The starting design is an 80-residue minibinder modelled against antibiotic biosynthesis monooxygenase from Thermogemmatispora sp.

Target sequence: MYGTVAHCRIKPGSEAHLLAELRQFEQAQVPGAIATLVYRMDADAQECYIVVVFSDREAYLTNARSVEQDQRYRRMLSWLEGPPEWHDGEIIAPVGSLRPGQQPGQ

Starting binder: GKIYVIFVYPKSKEALKEVVEAIKGIDVKIGIVNNEYLRVAAKSKEDMEKVVEIARKMGYEVHVMIRPGSFNIYELLKNQ

Here is the predicted structure of the unmutated complex.
Amino acid sequence: MYGTVAHCRIKPGSEAHLLAELRQFEQAQVPGAIATLVYRMDADAQECYIVVVFSDREAYLTNARSVEQDQRYRRMLSWLEGPPEWHDGEIIAPVGSLRPGQQPGQ
Amino acid sequence: GKIYVIFVYPKSKEALKEVVEAIKGIDVKIGIVNNEYLRVAAKSKEDMEKVVEIARKMGYEVHVMIRPGSFNIYELLKNQ
């Protein structure tokens, strides 16, 4: 599995709009997209981490170079105080499950 | 390091060519997407800022994506 941890700041009052963009990403059923987690940080409600998980690096890069992803990023920037910091990487140890019975934790 | 990807949205194919000519002297890689907009990759903040300034002075929408140096931006720019 492969993905990113994006660090960003949400404009005041824009959390719901950002979440709507992320729900539209999920609804697009992008090949290889597995999960998205969004943290609102305890110390600063405008500080946010977005964790995106793909099945593999090629699926991640295929989405990253798509016109559709460029359009999603363009819209998402409307709700942020600046460009996110992207921290791309391989997910080397998926321990546990977000739902009961999900592999690979067997 | 970081890689800066600058998106430029010109208003026409003619404007797209004008932006390319205006920035070609800067140390950047230029990708053209669907003959509609540009993805420009810079390895330095200084070169990214030059591209942004030029495109904004020409009157076009511009935004930036910041990626880690391990991101293979070359693949992004070659696939039009």

The structures and all effects on binding come from computer prediction, not experiment.

The binder's fourth strand runs along the target. Its His63 rests on target Tyr73, Arg74 and Leu77, and Val64 and Met65 also meet that tyrosine. Further along, binder Ile66 touches target Pro83, Pro68 touches Trp86, and Arg67 reaches Tyr60, Trp86 and Asp88. Binder Phe7, Tyr37 and Arg39 gather around the target's helical Asp70, while Tyr9 and Glu61 flank its Arg74. Binder Glu75 pairs with target Arg65.

The first mutant, F7H with Y37M and V64W, ranks far lower than the start and has no reliable pose. Phe7 covered target Asp70 and Tyr73, and Tyr37 hydrogen-bonded to that aspartate. Methionine cannot supply this bond, though the smaller ring at 7 or the bulk at 64 could matter as much.

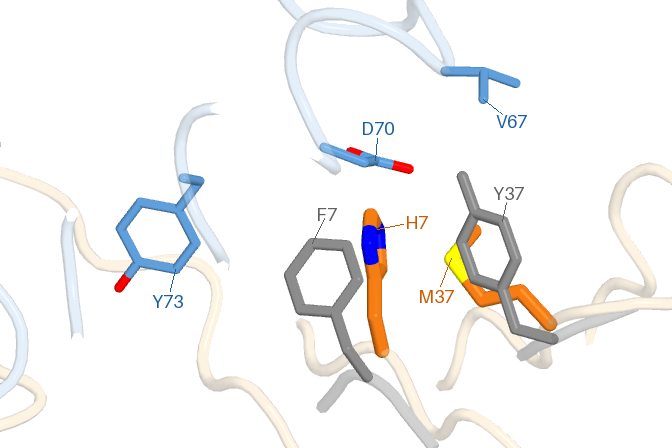
Y37M and F7H overlaid on the earlier pose near target Asp70 and Tyr73, with old side chains gray, new ones orange and target residues blue. Throughout, dashed lines are the polar contacts of just the one model drawn; the text counts only contacts that most of the models share.

With R39P and E61V, the modelled interface deteriorates sharply and no convincing placement remains. Both mutations remove salt bridges, from Arg39 to target Asp70 and from Glu61 to target Arg74. Proline may also disrupt the binder's third strand.

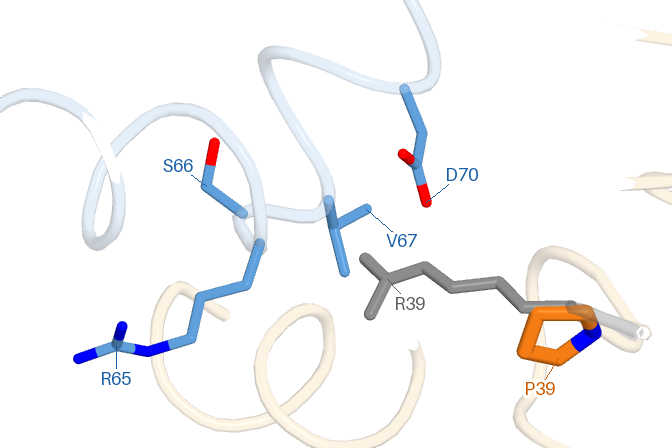
R39P on the earlier pose, beside target Arg65 and Asp70.

Y9M with R39L is a much poorer predicted binder, its position uncertain. Leucine suits a strand but can neither pair with target Asp70 nor hydrogen-bond to the backbone of target Arg65, as Arg39 did. Methionine meanwhile replaces the ring that lay against target Arg74.

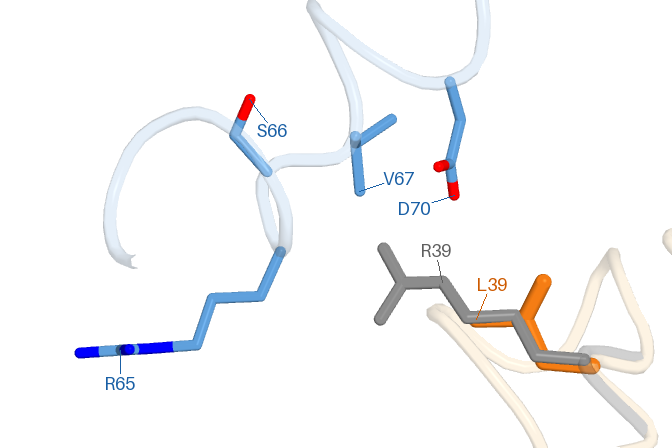
R39L on the earlier pose, near target Arg65 and Asp70.

Y9N and P68F together rank far lower. Tyr9 leaned on target Arg74 and Pro68 on target Trp86. Short, polar asparagine may be a poor substitute for the tyrosine, but without a dependable pose the two effects cannot be separated.

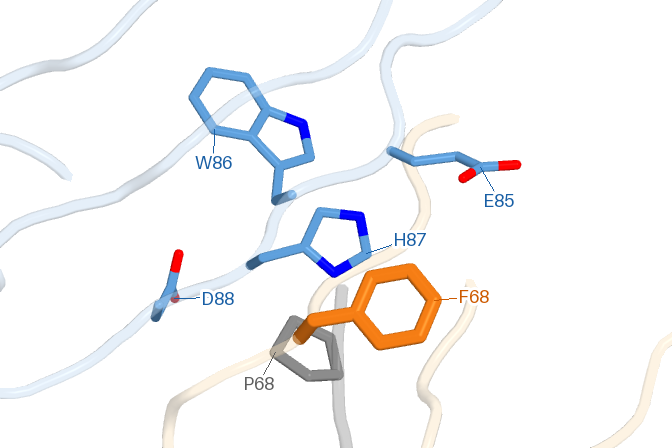
P68F on the earlier pose, alongside target Glu85 to Asp88.

The mutant carrying Y9R and Y37N is predicted to bind much more weakly. Arg9 puts a positive charge close to target Arg74, where repulsion is likely. Asn37 loses the tyrosine's hold on target Asp70 and only grazes Val67. New contacts with target Glu85 and Trp86 apparently do not compensate, and binder Phe7 slips off target Tyr73.

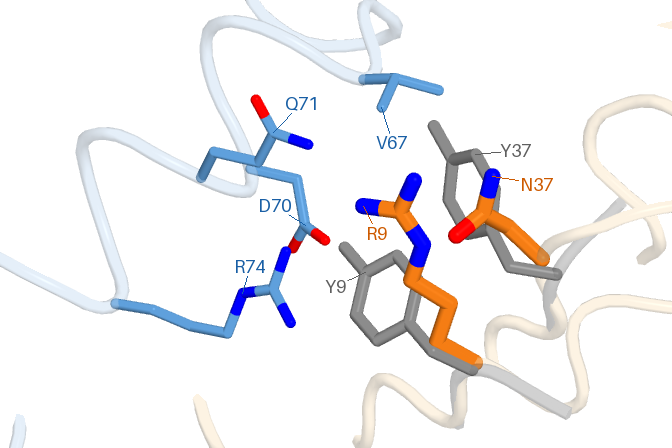
Y9R and Y37N near target Asp70 and Arg74, with the old binder laid onto the new pose.

For E61S with R67K, the ranking falls steeply and the pose is unresolved. Serine gives up the salt bridge to target Arg74. Lysine keeps the charge at 67 but lacks the flat, branched tip that may let arginine engage target Tyr60, Trp86 and Asp88 together.

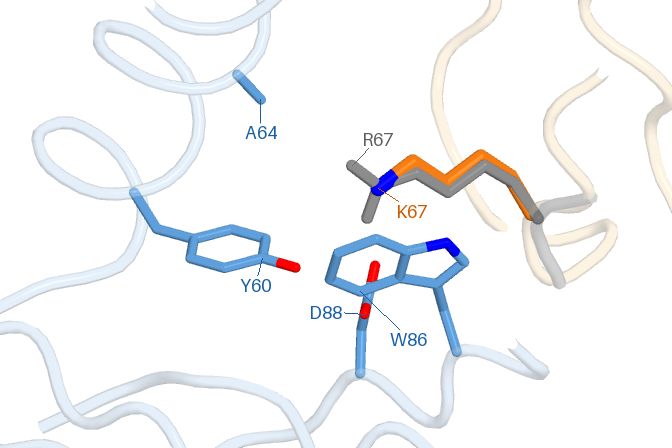
R67K on the earlier pose, among target Tyr60, Trp86 and Asp88.

R67P, F71R and L76W yield a far poorer predicted binder with no settled pose. Phe71 and Leu76 only brushed the target, so the most evident loss is the network around Arg67. Proline in the fourth strand is a plausible cause, though it is not tested alone.

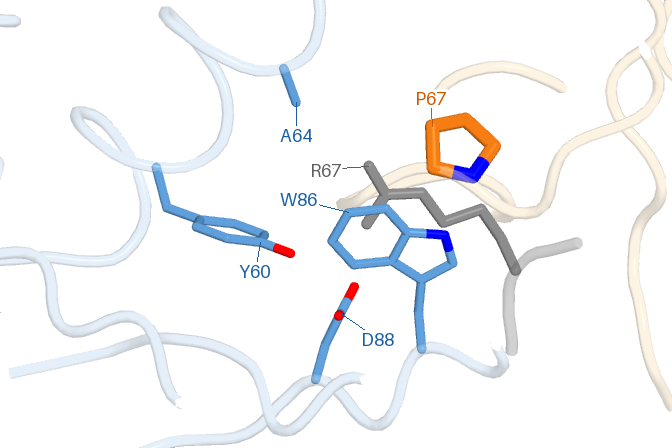
R67P on the earlier pose, facing target Tyr60, Trp86 and Asp88.

Combining R39F with F71L makes the modelled interface deteriorate badly, leaving no trustworthy placement. Phenylalanine at 39 offers nothing to the charge of target Asp70. Leucine at 71 shrinks a side chain that had only glancing contact with target Leu61, Ala64 and Asp88.

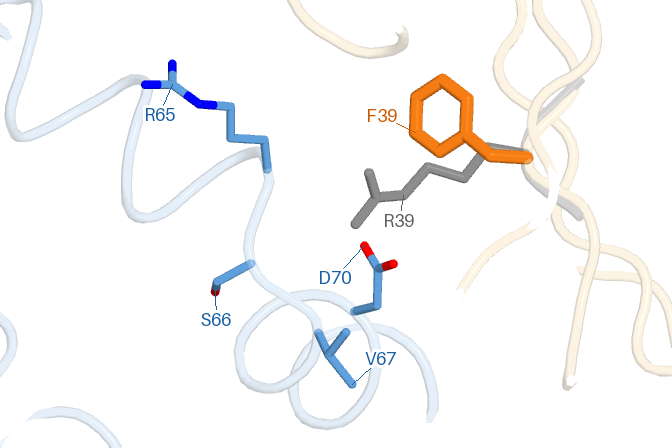
R39F on the earlier pose, next to target Arg65 and Asp70.

The triple mutant R39E, H63M, F71Y ranks far lower, also without a credible pose. Glu39 would face target Asp70 with a like charge, and Met63 removes the ring that lay on target Tyr73, Arg74 and Leu77. The starting design remains the running best.

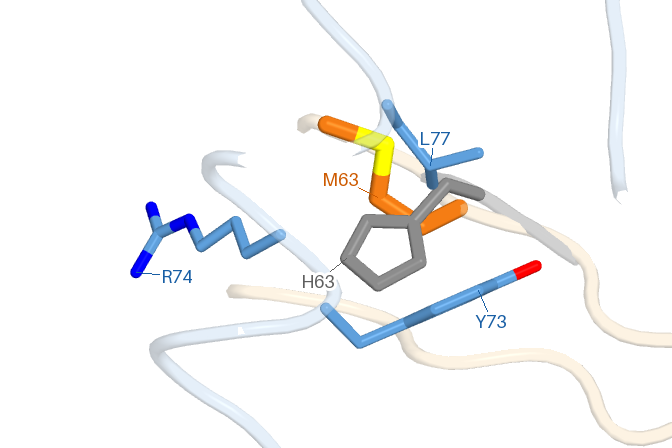
H63M on the earlier pose, by target Tyr73, Arg74 and Leu77.

P68Y with Y74W is predicted to bind more tightly and becomes the running best. Where Pro68 simply touched target Trp86, Tyr68 lies against Glu85 and His87 and forms backbone hydrogen bonds with Trp86 and Asp88. The backbone of binder Ile66 now bonds to target Trp86 too, although His63 leaves target Tyr73 and Arg74.

Unlike proline, tyrosine has a backbone NH, which probably helps the two strands pair. Phenylalanine has one as well, so the earlier P68F result may reflect its partner, Y9N. Binder residue 74 makes no lasting target contact before or after, but an indirect contribution remains possible.

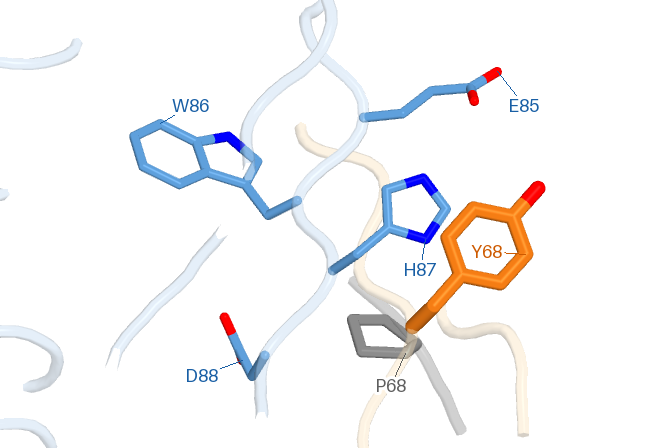
P68Y beside target Glu85, Trp86, His87 and Asp88.

Adding R39K and L76F improves the modelled interface, and both are carried forward. Lys39 keeps the salt bridge to target Asp70 and the bond to the backbone of target Arg65, and now also lies against the aspartate. This fits a preference for positive charge at 39. Residue 76 shifts from target Arg65 to Ala64, binder Glu75 gains a salt bridge with target Arg57, and binder Asn79 loses a hydrogen bond. Either mutation could account for the gain.

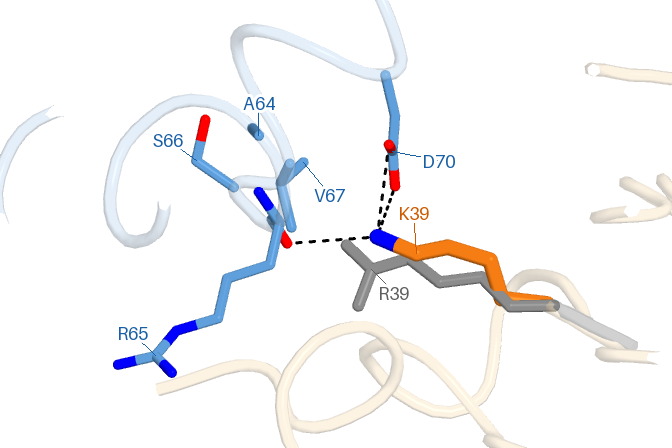
R39K near target Ala64, Arg65 and Asp70.

E61L, Y68Q and F76L produce a poorer predicted binder than the running best. Gln68 preserves the backbone pairing and hydrogen-bonds to target His87, but no longer covers Glu85. Leu61 forfeits the salt bridge with target Arg74, and Leu76 only skims the helix that Phe76 rested on. The decline therefore seems to come from outside the strand pairing.

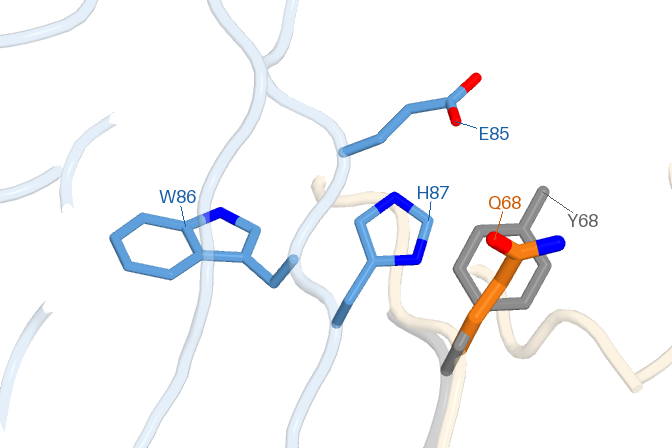
Y68Q with target Glu85, Trp86 and His87.

The mutant with K39Q, M65A and N79D ranks far lower and cannot be placed reliably. Glutamine removes the charge facing target Asp70, and alanine strips away most of the side chain that touched target Tyr73 and Trp86. Asn79 had hardly any contact to lose.

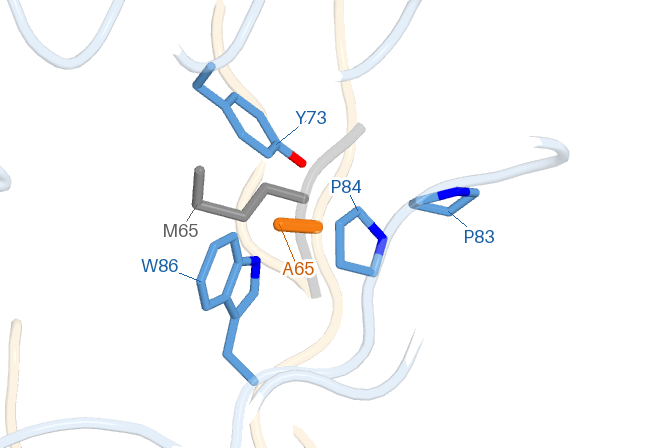
M65A near target Tyr73 and Trp86.

M65W with F71L is predicted to bind more weakly. Trp65 retains methionine's contacts and adds target Pro84. In the running best, however, Phe71 nestles among target Tyr2, Arg57, Tyr60, Leu61 and Asp88, whereas Leu71 reaches only Leu61. Losing that ring may outweigh anything the tryptophan adds.

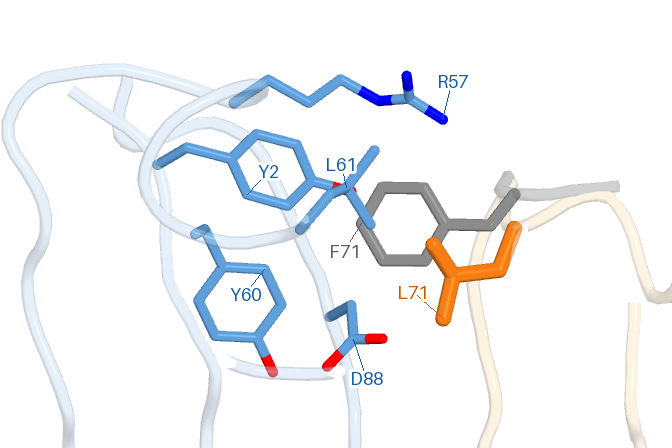
F71L among target Tyr2, Arg57, Tyr60, Leu61 and Asp88.

Under Y9D, Y37Q and I66W, the modelled interface deteriorates severely and the pose becomes uncertain. The tyrosines that met target Arg74 and Asp70 are both gone, and even an opposite charge near Arg74 does not rescue the mutant. Tryptophan may also crowd target Pro83 and Glu85, where Ile66 fitted.

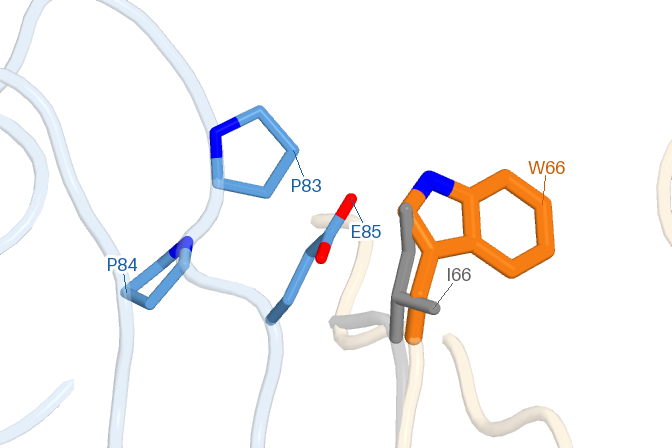
I66W against target Pro83, Pro84 and Glu85.

V64E, M65Q and E75D give a better predicted binder, the new running best. Glu64 keeps valine's backbone hydrogen bond to target Tyr73, and Gln65 stays on that ring while leaving Trp86. The shorter Asp75 retains the salt bridge with target Arg57, and adds contact with Leu61 and a backbone hydrogen bond to Arg65.

Nearby, binder Ser70 bonds to target Arg57, Phe76 reaches target Leu61, and Lys39 moves its hydrogen bond to the backbone of target Ala64. Binder Ile66 loses its packing on target Pro83 and Glu85. A closer fit of the loop against the helix could explain the gain, though no single mutation is isolated.

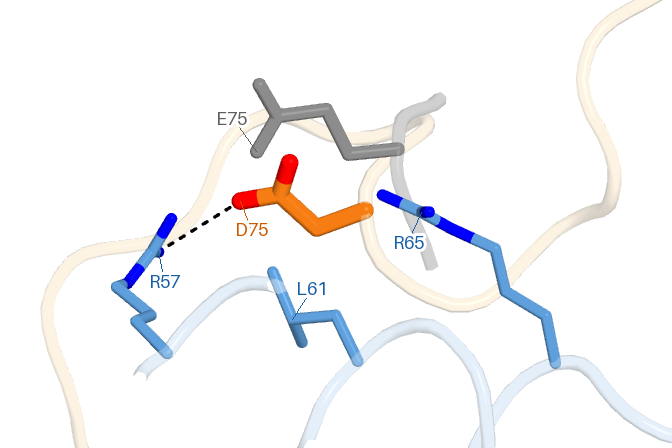
E75D with target Arg57, Leu61 and Arg65.

E61H, R67N and F76Y drop the ranking a long way, with no dependable pose. The salt bridges to target Arg74 and Asp88 both lose their charged binder partner. Tyr76 also brings a hydroxyl to a ring that sat on nonpolar target Leu61 and Ala64.

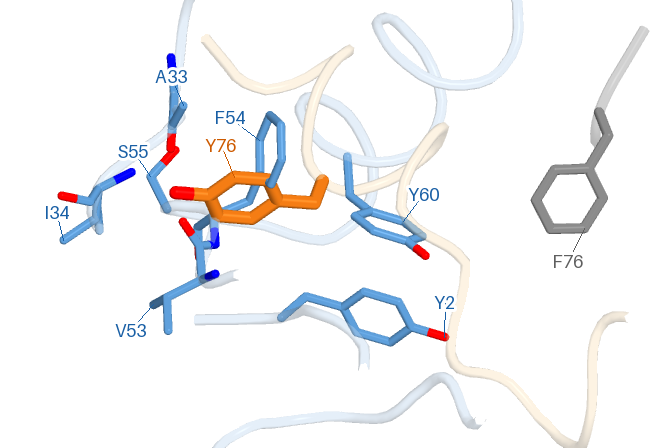
F76Y on the earlier pose, with target Tyr2, Ile34 and Tyr60.

H63R with E64L ranks lower. Arg63 touches target Leu77 as histidine did, while Leu64 keeps the backbone bond to target Tyr73 and adds contact with Pro83. These contacts do not explain the decline.

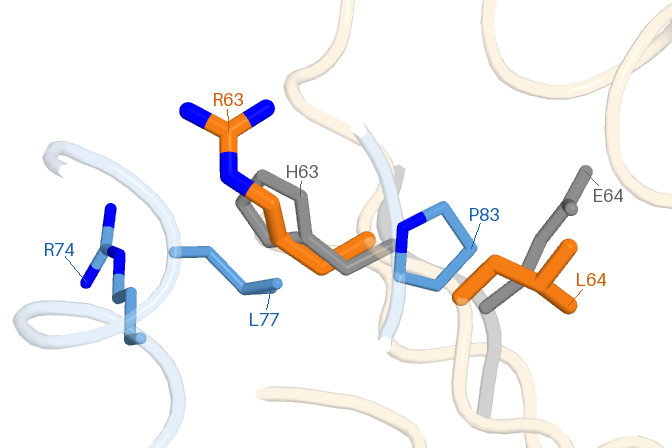
E64L and H63R near target Arg74, Leu77 and Pro83.

R67E, Y68F and S70Q are together predicted to bind far more weakly, and no firm pose emerges. Glu67 would turn the salt bridge with target Asp88 into a meeting of like charges. That looks more disruptive than losing the hydroxyl at 68 or changing Ser70, which bonded through its backbone.

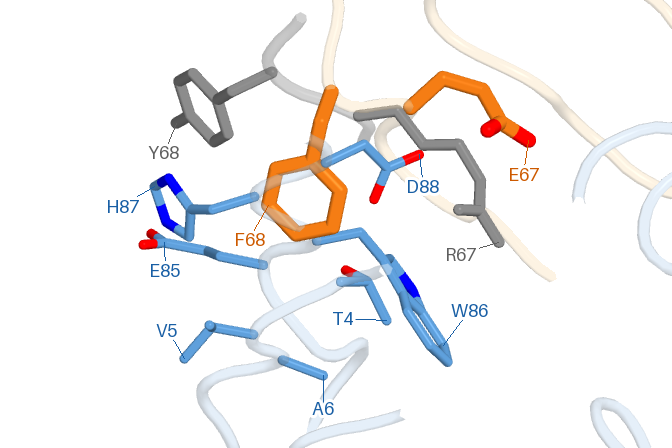
R67E and Y68F on the earlier pose, along target Glu85 to Asp88.

The best design overall carries R39K, V64E, M65Q, P68Y, Y74W, E75D and L76F. It ranks far higher than the start, and its interface is predicted with confidence.

Final binder: GKIYVIFVYPKSKEALKEVVEAIKGIDVKIGIVNNEYLKVAAKSKEDMEKVVEIARKMGYEVHEQIRYGSFNIWDFLKNQ

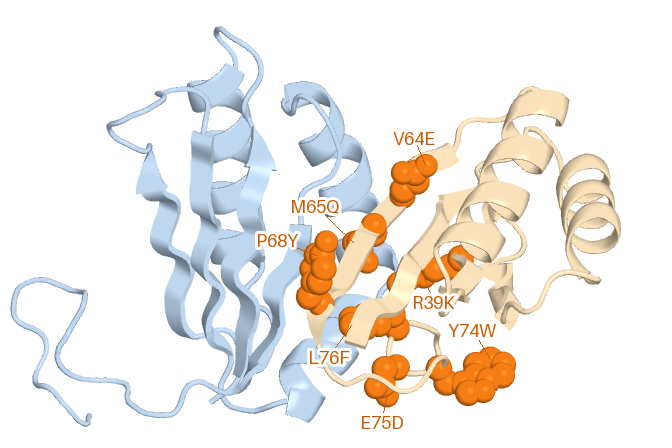
The whole final complex, with the target pale blue, the binder pale orange and side chains that differ from the start as orange spheres.

Against this target, the predictions favor a binder strand whose backbone at 66 and 68 pairs with target Trp86 and Asp88, with tyrosine rather than proline at 68. They favor charges that complement the target's: Lys or Arg at 39 for Asp70, Arg67 for Asp88, Glu61 for Arg74 and an acid at 75 for Arg57. The best design also keeps binder rings at 7, 9 and 37 around target Asp70, Tyr73 and Arg74, with His63 on target Leu77 and phenylalanines at 71 and 76 by target Asp88, Leu61 and Ala64. Binder positions 64 and 65 accept polar side chains.

The predictions disfavor like charges facing target Asp70, Arg74 or Asp88, an uncharged residue at binder 39 or 61, and replacing binder Tyr9, Tyr37, Arg67 or Phe71. Since every mutant combines mutations, these preferences are inferred from recurring patterns.